# Reading the interface between a minibinder and a HEPN domain protein

The target, a HEPN domain-containing protein from the Microgenomates group: MDKNNQILAKEWFDSAISDYQYAQVGLKEEMVFPQVAFLSQQIAEKFLKGFLILNQVEPPRMHELPKLLDECIKVDLSLEKIRDACEILTGFYIETRYPPDIPDYTKEEILDAFEKAKVVKEAIEKIISLSSPTL

The starting design, an 88-residue minibinder: GKKEFVEEELKEIENSDIPLWLKSLLKNVIQFFAPARPERQLKLLDIFKEIMRERLKEVPEEEREEIKKIAEKYEKKYRKEFEELIKE

Predicted complex (target, then binder):
């Protein structure tokens, strides 16, 4: 087991969890901002990259989730089930600018994006949990 | 103004040597500030403090006080800056 890869992967997962927690609180506090859609894409990107790092694969420097997923399924084919989520989420990526130049997404689009990020997060967490059977 | 503050602070956060999860949390505070309605702009810091309380429980005990001090420094800085920017 490569300890450097475990440490780096944890950093990516922890960062994704920070985005997830902020989005959850924001949605709860009636702060349904278009930024939640962007965060949803970021959550998925970070989980996919963290998964690759954990499995000793250098993640491509890209934001296109279906392409990151193509690399992930070479490690674990069961992740094909999250392809639809990745295809939806990849469209929410935007480069950060000030003021943020985020499309005026509907509430329904924002909530769906967050649900898709949860699908990606939970799928990867399940695989990681199964890889450590001495839980 | 708001634009200069956001751009400078995002760069400072990116160049810092703090943990990546804390960078993400601080970036979210900064990026949500400008689009938030005025009555919610300071609430972003209350959200940050609440998340920090929970995340500190997961930090190794020997690092907790240092991480807590870093988070408090940023919260105080941003509260002052946000209050000034809201008045503009």
């Amino acid at each position: 087991m490569d300890k450097n890869n475990q440490i780096l992967a944890k950093e990516w997962f922890d960062s994704a969890i920070s985005d997830y927690q902020y989005a959850q609180v924001g949605l709860k506090e009636e702060m349904v901002f278009p930024q939640v859609a962007f965060l949803s894409q970021q959550i998925a990107e970070k989980f996919l990259k963290g998964f690759l790092i954990l499995n000793q694969v250098e993640p491509p420097r890209m934001h296109e989730l279906p392409k990151l997923l193509d690399e992930c399924i070479k490690v674990d084919l069961s992740l094909e089930k999250i392809r639809d989520a990745c295809e939806i989420l990849t469209g929410f990526y935007i480069e950060t600018r000030y003021p943020p130049d985020i499309p005026d997404y509907t509430k329904e689009e924002i909530l769906d994006a967050f649900e898709k990020a949860k699908v990606v997060k939970e799928a990867i967490e399940k695989i990681i949990s199964l890889s450590s059977p001495t839980l | 103004g708001k634009k200069e503050f956001v751009e400078e602070e995002l760069k400072e956060i990116e160049n810092s040597d703090i943990p990546l999860w804390l960078k993400s949390l601080l970036k979210n505070v900064i990026q949500f500030f400008a689009p938030a309605r005025p009555e919610r702009q300071l609430k972003l810091l209350d959200i940050f403090k609440e998340i920090m309380r929970e995340r500190l429980k997961e930090v190794p005990e020997e690092e907790r006080e240092e991480i807590k001090k870093i988070a408090e420094k940023y919260e105080k800085k941003y509260r002052k800056e946000f209050e000034e920017l809201i008045k503009e």

The site is mostly helical. It runs from target E11, D14, S15, S18 and D19 past Q21, Y22 and V25 to a loop bearing E29's neighbors E30 and M31, and also takes in Q35, L39, K46 and the loop residue Y98. The binder lays its second and third helices against this surface, while its first helix reaches target Y98.

Nothing here is measured: the structures and the effects on binding all come from a predictive model. Each variant adds an edit to the running best, which is initially the starting design, and is compared with it.

## Around the target's tyrosines

If F32S goes ahead, the running best is predicted to be far outperformed as a binder of the target. In the binder's second helix, F32 rests against target Y22, Q35 and L39. Serine gives up that bulk and hydrogen-bonds to Y22, as does the backbone of binder N28. Although some contacts with target Y98 and S18 disappear, the result suggests that this spot suits a small polar group better than a ring. F32S is carried forward.

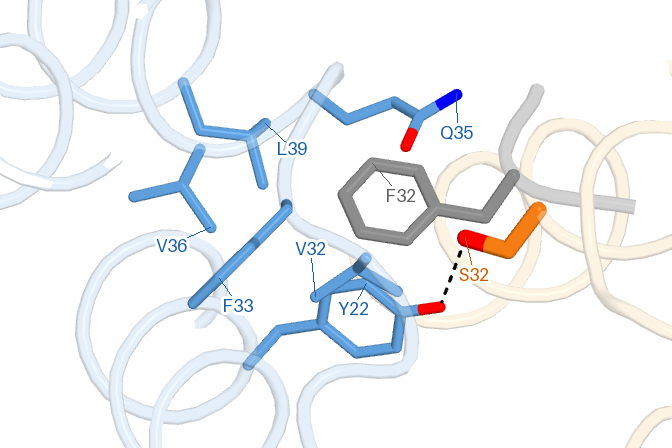
F32S beside target Y22, Q35 and L39, with the old side chain in gray, the new one in orange and target residues in blue. In every panel, a dashed line is a polar contact in that particular model; the text follows the consensus of the predictions, so the two can differ.

E7R seems to leave predicted affinity intact. Either side chain lies against target Y98 from the binder's first helix, and binder K3 adds a contact with target P99. Since reversing the charge matters so little, the contact may depend on the carbon stem both residues share. E7 stays.

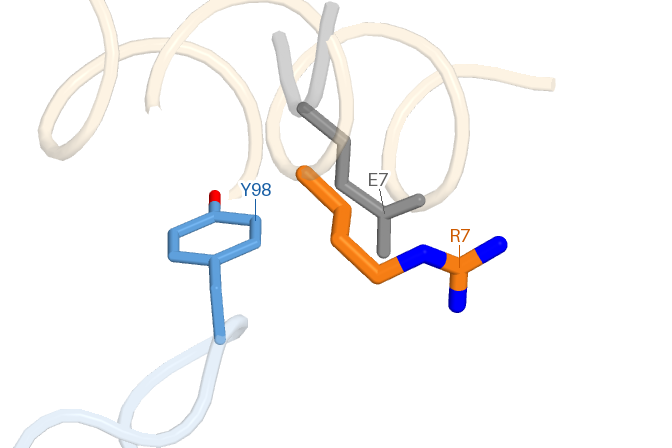
E7R next to target Y98.

With I47Q in place, the modelled binder engages the target far worse than the running best does. I47, in the third helix, nestles against target Y22, V25 and M31. Glutamine still reaches Y22 and V25 but loses M31, and its polar amide is probably a poor match for this greasy patch. The edit is dropped.

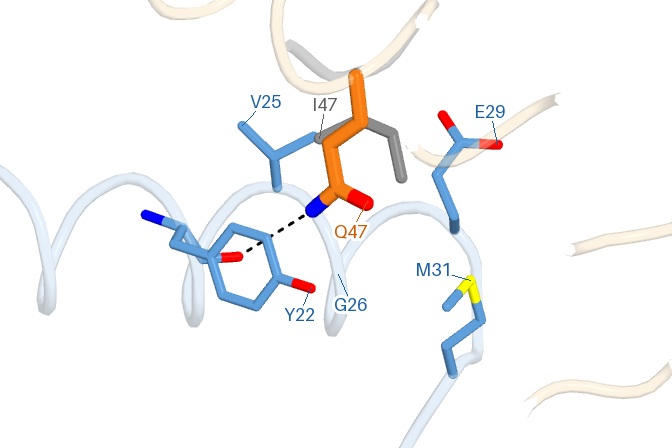
I47Q among target Y22, V25 and M31.

N28A probably impairs binding, according to the prediction. N28, in the second helix, hydrogen-bonds to target D19 and, through its backbone, to Y22, while touching Y22 and L39. Alanine retains only a contact with Y22, and the bond from binder S32 to that tyrosine also goes. The asparagine appears to organize a small polar network, and it is kept.

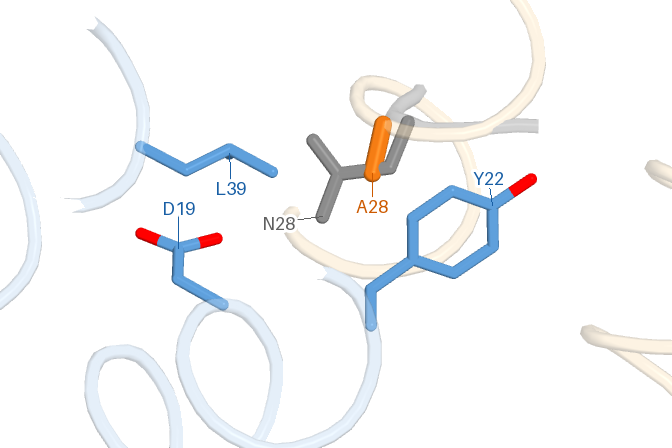
N28A with target D19, Y22 and L39.

## Along the target's Y22 helix

If I51H goes ahead, the running best is expected to be matched as a binder of the target. I51, in the third helix, covers target Q21, Y22 and V25. Histidine trades V25 for hydrogen bonds to the side chain and backbone of target S18. The binder shifts, and its W21 loses contact with target D14 and its bond to S18. Gains and losses may simply cancel, so I51 remains.

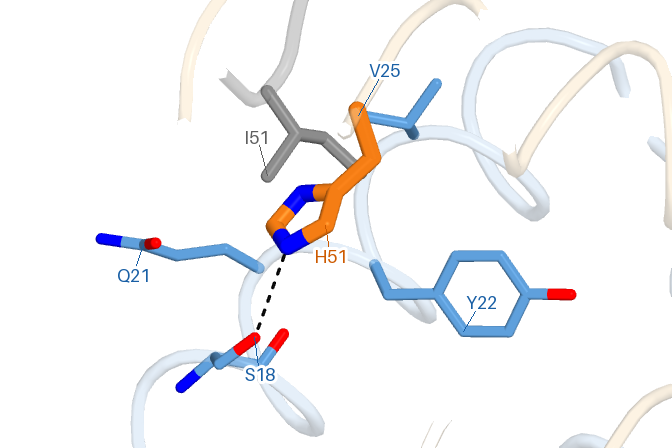
I51H near target S18, Q21, Y22 and V25.

V29Q seems to diminish computed affinity. This second-helix position only grazes target Y22, whether it holds valine or glutamine. The backbone bond from neighboring binder N28 to Y22 disappears, while binder S24 gains a bond to target D19. The cost may therefore be indirect, though the contacts do not settle it. V29 is retained.

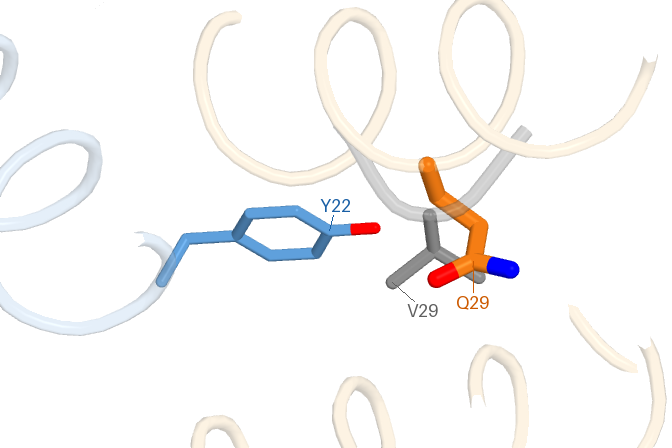
V29Q beside target Y22.

With N28Q in place, the target is predicted to be engaged worse than by the running best. Glutamine preserves the contacts with target Y22 and L39, but its amide, a carbon farther out, bonds to Q35 instead of D19. Binder S24 switches from target S15 to D19 without making up the difference. Taken with the alanine variant, this suggests that position 28 needs both an amide and the right reach. N28 stays.

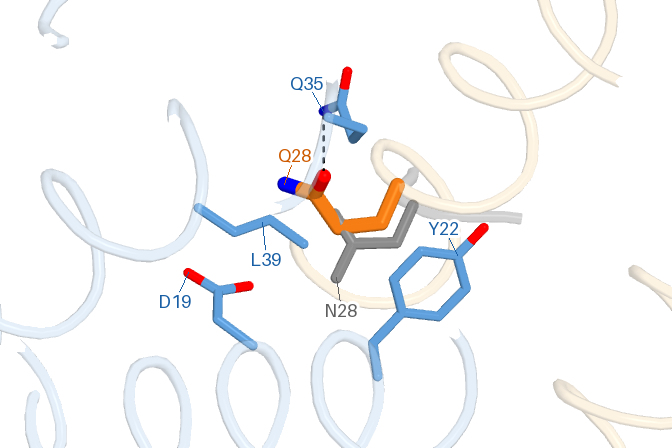
N28Q among target D19, Y22, Q35 and L39.

W21H probably impairs binding severely in the model. Near the start of the binder's second helix, W21 lays its broad ring against target D14 and bonds through its backbone to S18. With histidine, the binder cannot be placed reliably, so there are no new contacts to interpret. The smaller, more polar ring may offer too little surface, and the edit is discarded.

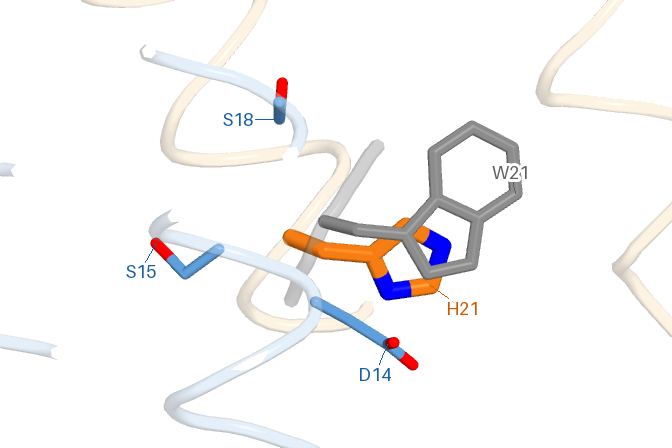
W21H by target D14, S15 and S18.

If I47L goes ahead, the running best is predicted to be by far the better binder of the target. Leucine is as large and as nonpolar as isoleucine, but branches farther from the backbone, and the model finds no trustworthy arrangement of the complex. Alongside the glutamine result, this implies that the patch of target Y22, V25 and M31 selects for shape as well as greasiness. I47 is kept.

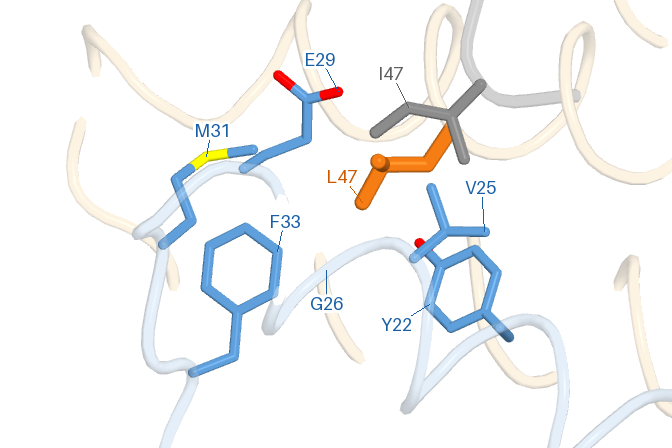
I47L with target Y22, V25 and M31.

S32A seems to diminish modelled affinity sharply. Alanine touches target Y22 and F33 but has no hydroxyl to bond with the tyrosine, and the backbone bond from binder N28 to Y22 vanishes too. Smallness alone thus seems insufficient to explain serine's advantage over phenylalanine: the hydrogen bond likely matters. S32 remains.

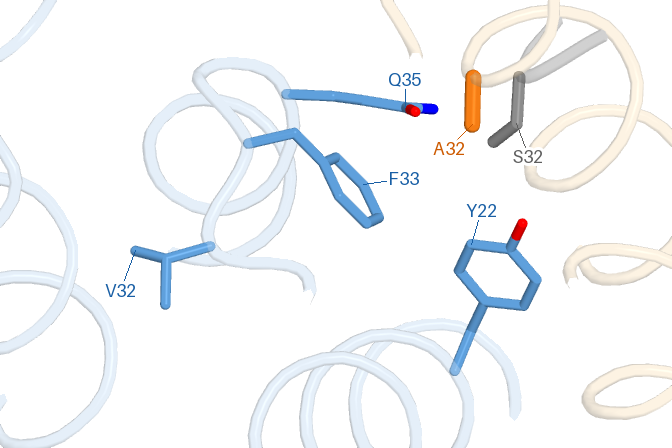
S32A near target Y22, F33 and Q35.

## The margins of the site

With L10V in place, the computed complex shows the target engaged better than by the running best. L10, in the binder's first helix, only brushes target Y98, and valine makes no consistent contact with the target. The contacts do not explain the gain, which might arise from how the binder's own helices fit together. L10V joins F32S in the running best.

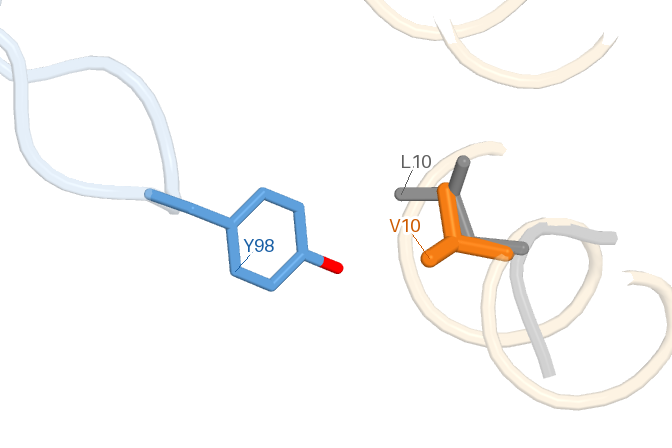
L10V and target Y98.

E50L probably impairs binding greatly, the model indicates. Both residues just skim target V25 from the third helix. Farther off, binder N28 and S32 lose their bonds to target Y22, and binder K43 loses its close fit against target E29. Leucine apparently unsettles the interface while adding little, though how it does so is unclear. E50 stays.

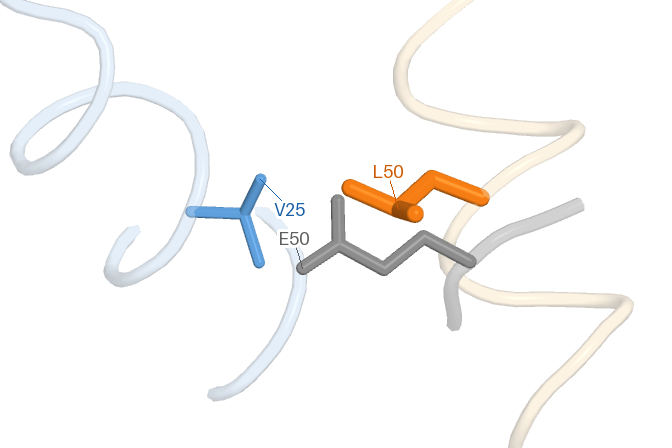
E50L next to target V25.

If W21R goes ahead, the running best is expected to remain much the stronger binder of the target. Arginine could in principle pair with target D14, which the tryptophan lies against, yet no dependable binding position emerges. As with histidine, the likely lesson is that a polar side chain cannot stand in for the broad indole ring. W21 is retained.

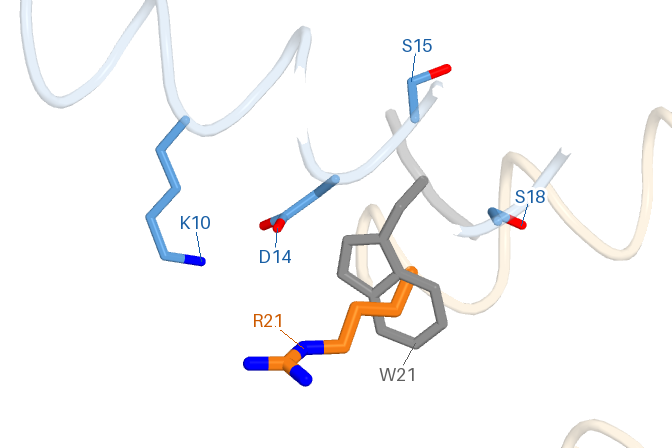
W21R near target K10, D14, S15 and S18.

K43I seems to cut predicted affinity steeply. K43, in the third helix, lies along target E29 and M31 and forms a salt bridge with E29. The shorter, uncharged isoleucine makes no lasting target contact, and the salt bridge between binder R55 and target D14 is lost as well. This acidic edge appears to call for length and positive charge, so K43 is kept.

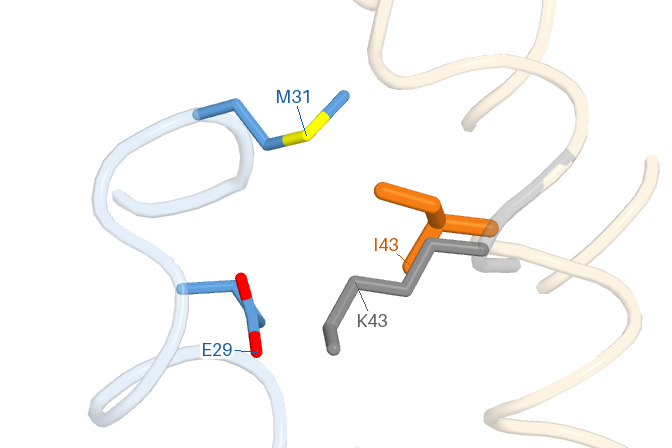
K43I beside target E29 and M31.

## The binder's second and third helices

With Q31L in place, the target is modelled as engaged about as well as by the running best. Glutamine and leucine alike make only glancing contact with target Q35, and nothing else changes at the interface. This second-helix position seems too peripheral for its polarity to count. Q31 remains.

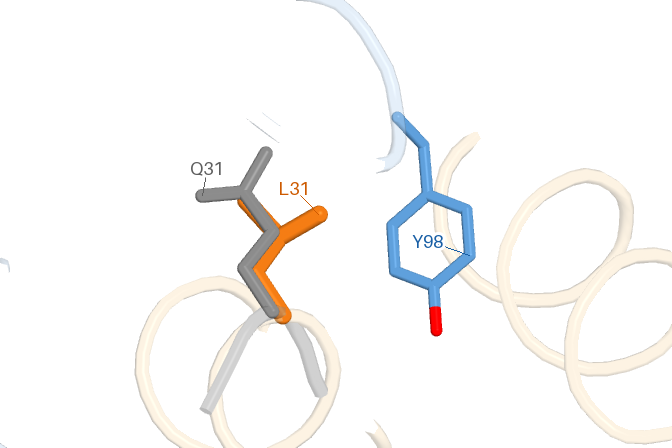
Q31L with target Y98.

I51V probably improves binding, by the model's estimate. Valine is a carbon shorter but keeps the contacts with target Q21, Y22 and V25. Binder L25 and V29 now settle against Y22, and binder R40 bonds to the backbone of target E30. Trimming the side chain may let the helices seat more snugly, whereas the larger histidine shifted the binder for no net gain. I51V is carried forward.

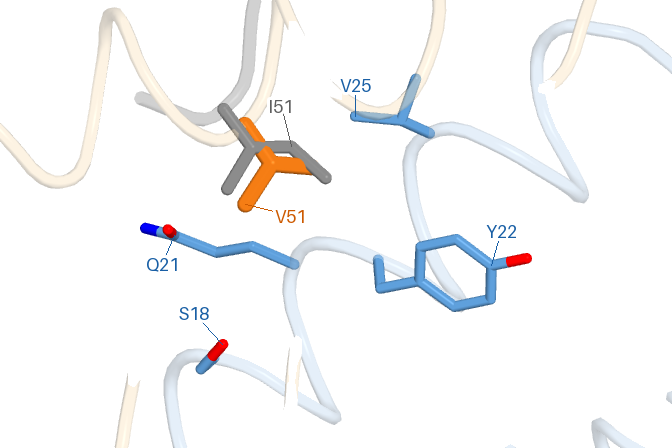
I51V among target S18, Q21, Y22 and V25.

If S32R goes ahead, the running best is predicted to be the better binder of the target. S32 by now hydrogen-bonds to both target Y22 and Q35. Arginine abandons them, contacts target F38 and brings its positive charge near target K46, where repulsion is likely. Binder N28 also loses its bond to Y22 and its contact with L39. Of the residues tried here, only serine combines compactness with hydrogen bonding, and it stays.

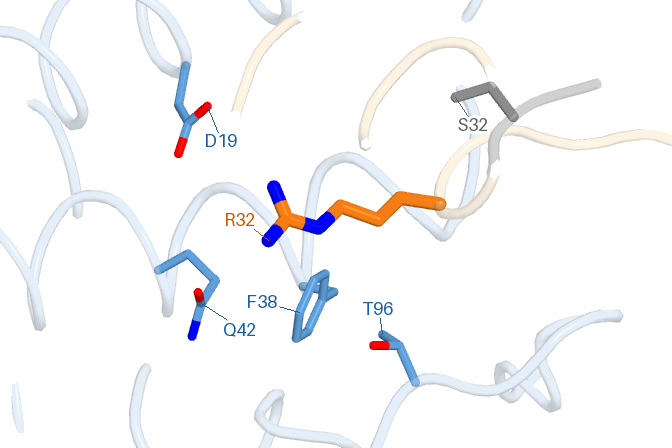
S32R with target D19, F38, Q42 and T96, the old binder overlaid on the new pose.

## What the target asks of a binder

The best design overall carries L10V/F32S/I51V and is predicted to bind far better than the starting design, with a confidently modelled interface.

Its sequence: GKKEFVEEEVKEIENSDIPLWLKSLLKNVIQSFAPARPERQLKLLDIFKEVMRERLKEVPEEEREEIKKIAEKYEKKYRKEFEELIKE

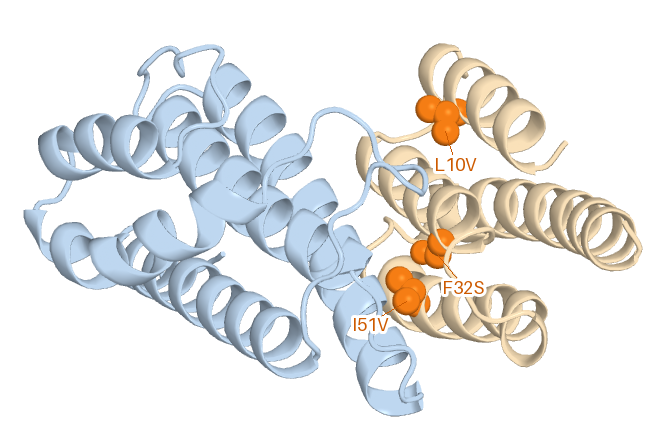
The whole final complex, with the target in pale blue, the binder in pale orange and the side chains that differ from the start as orange spheres.

The predictions favor a binder that surrounds target Y22 with nonpolar contacts and well-placed hydrogen bonds. On the polar side, they favor serine at binder position 32, bonding to target Y22 and Q35, and asparagine at 28, reaching target D19. On the nonpolar side, they favor isoleucine at 47, against target Y22, V25 and M31, and a compact valine at 51, with valine also preferred to glutamine at 29.

Toward the edges, the model favors tryptophan at binder position 21, over target D14, and lysine at 43, paired with target E29. It also prefers glutamate at 50, which in the best design forms a salt bridge with target K28 despite lying near E29. Valine at 10 helps for reasons the interface does not reveal, while positions 7 and 31 tolerate the replacements tried.

The changes to avoid, on these predictions, are bulk or loss of the hydroxyl at binder position 32, altered reach at 28, polar substitutes for W21, and nonpolar substitutes for K43 or E50. Even a swap as mild as leucine for isoleucine is strongly disfavored at 47.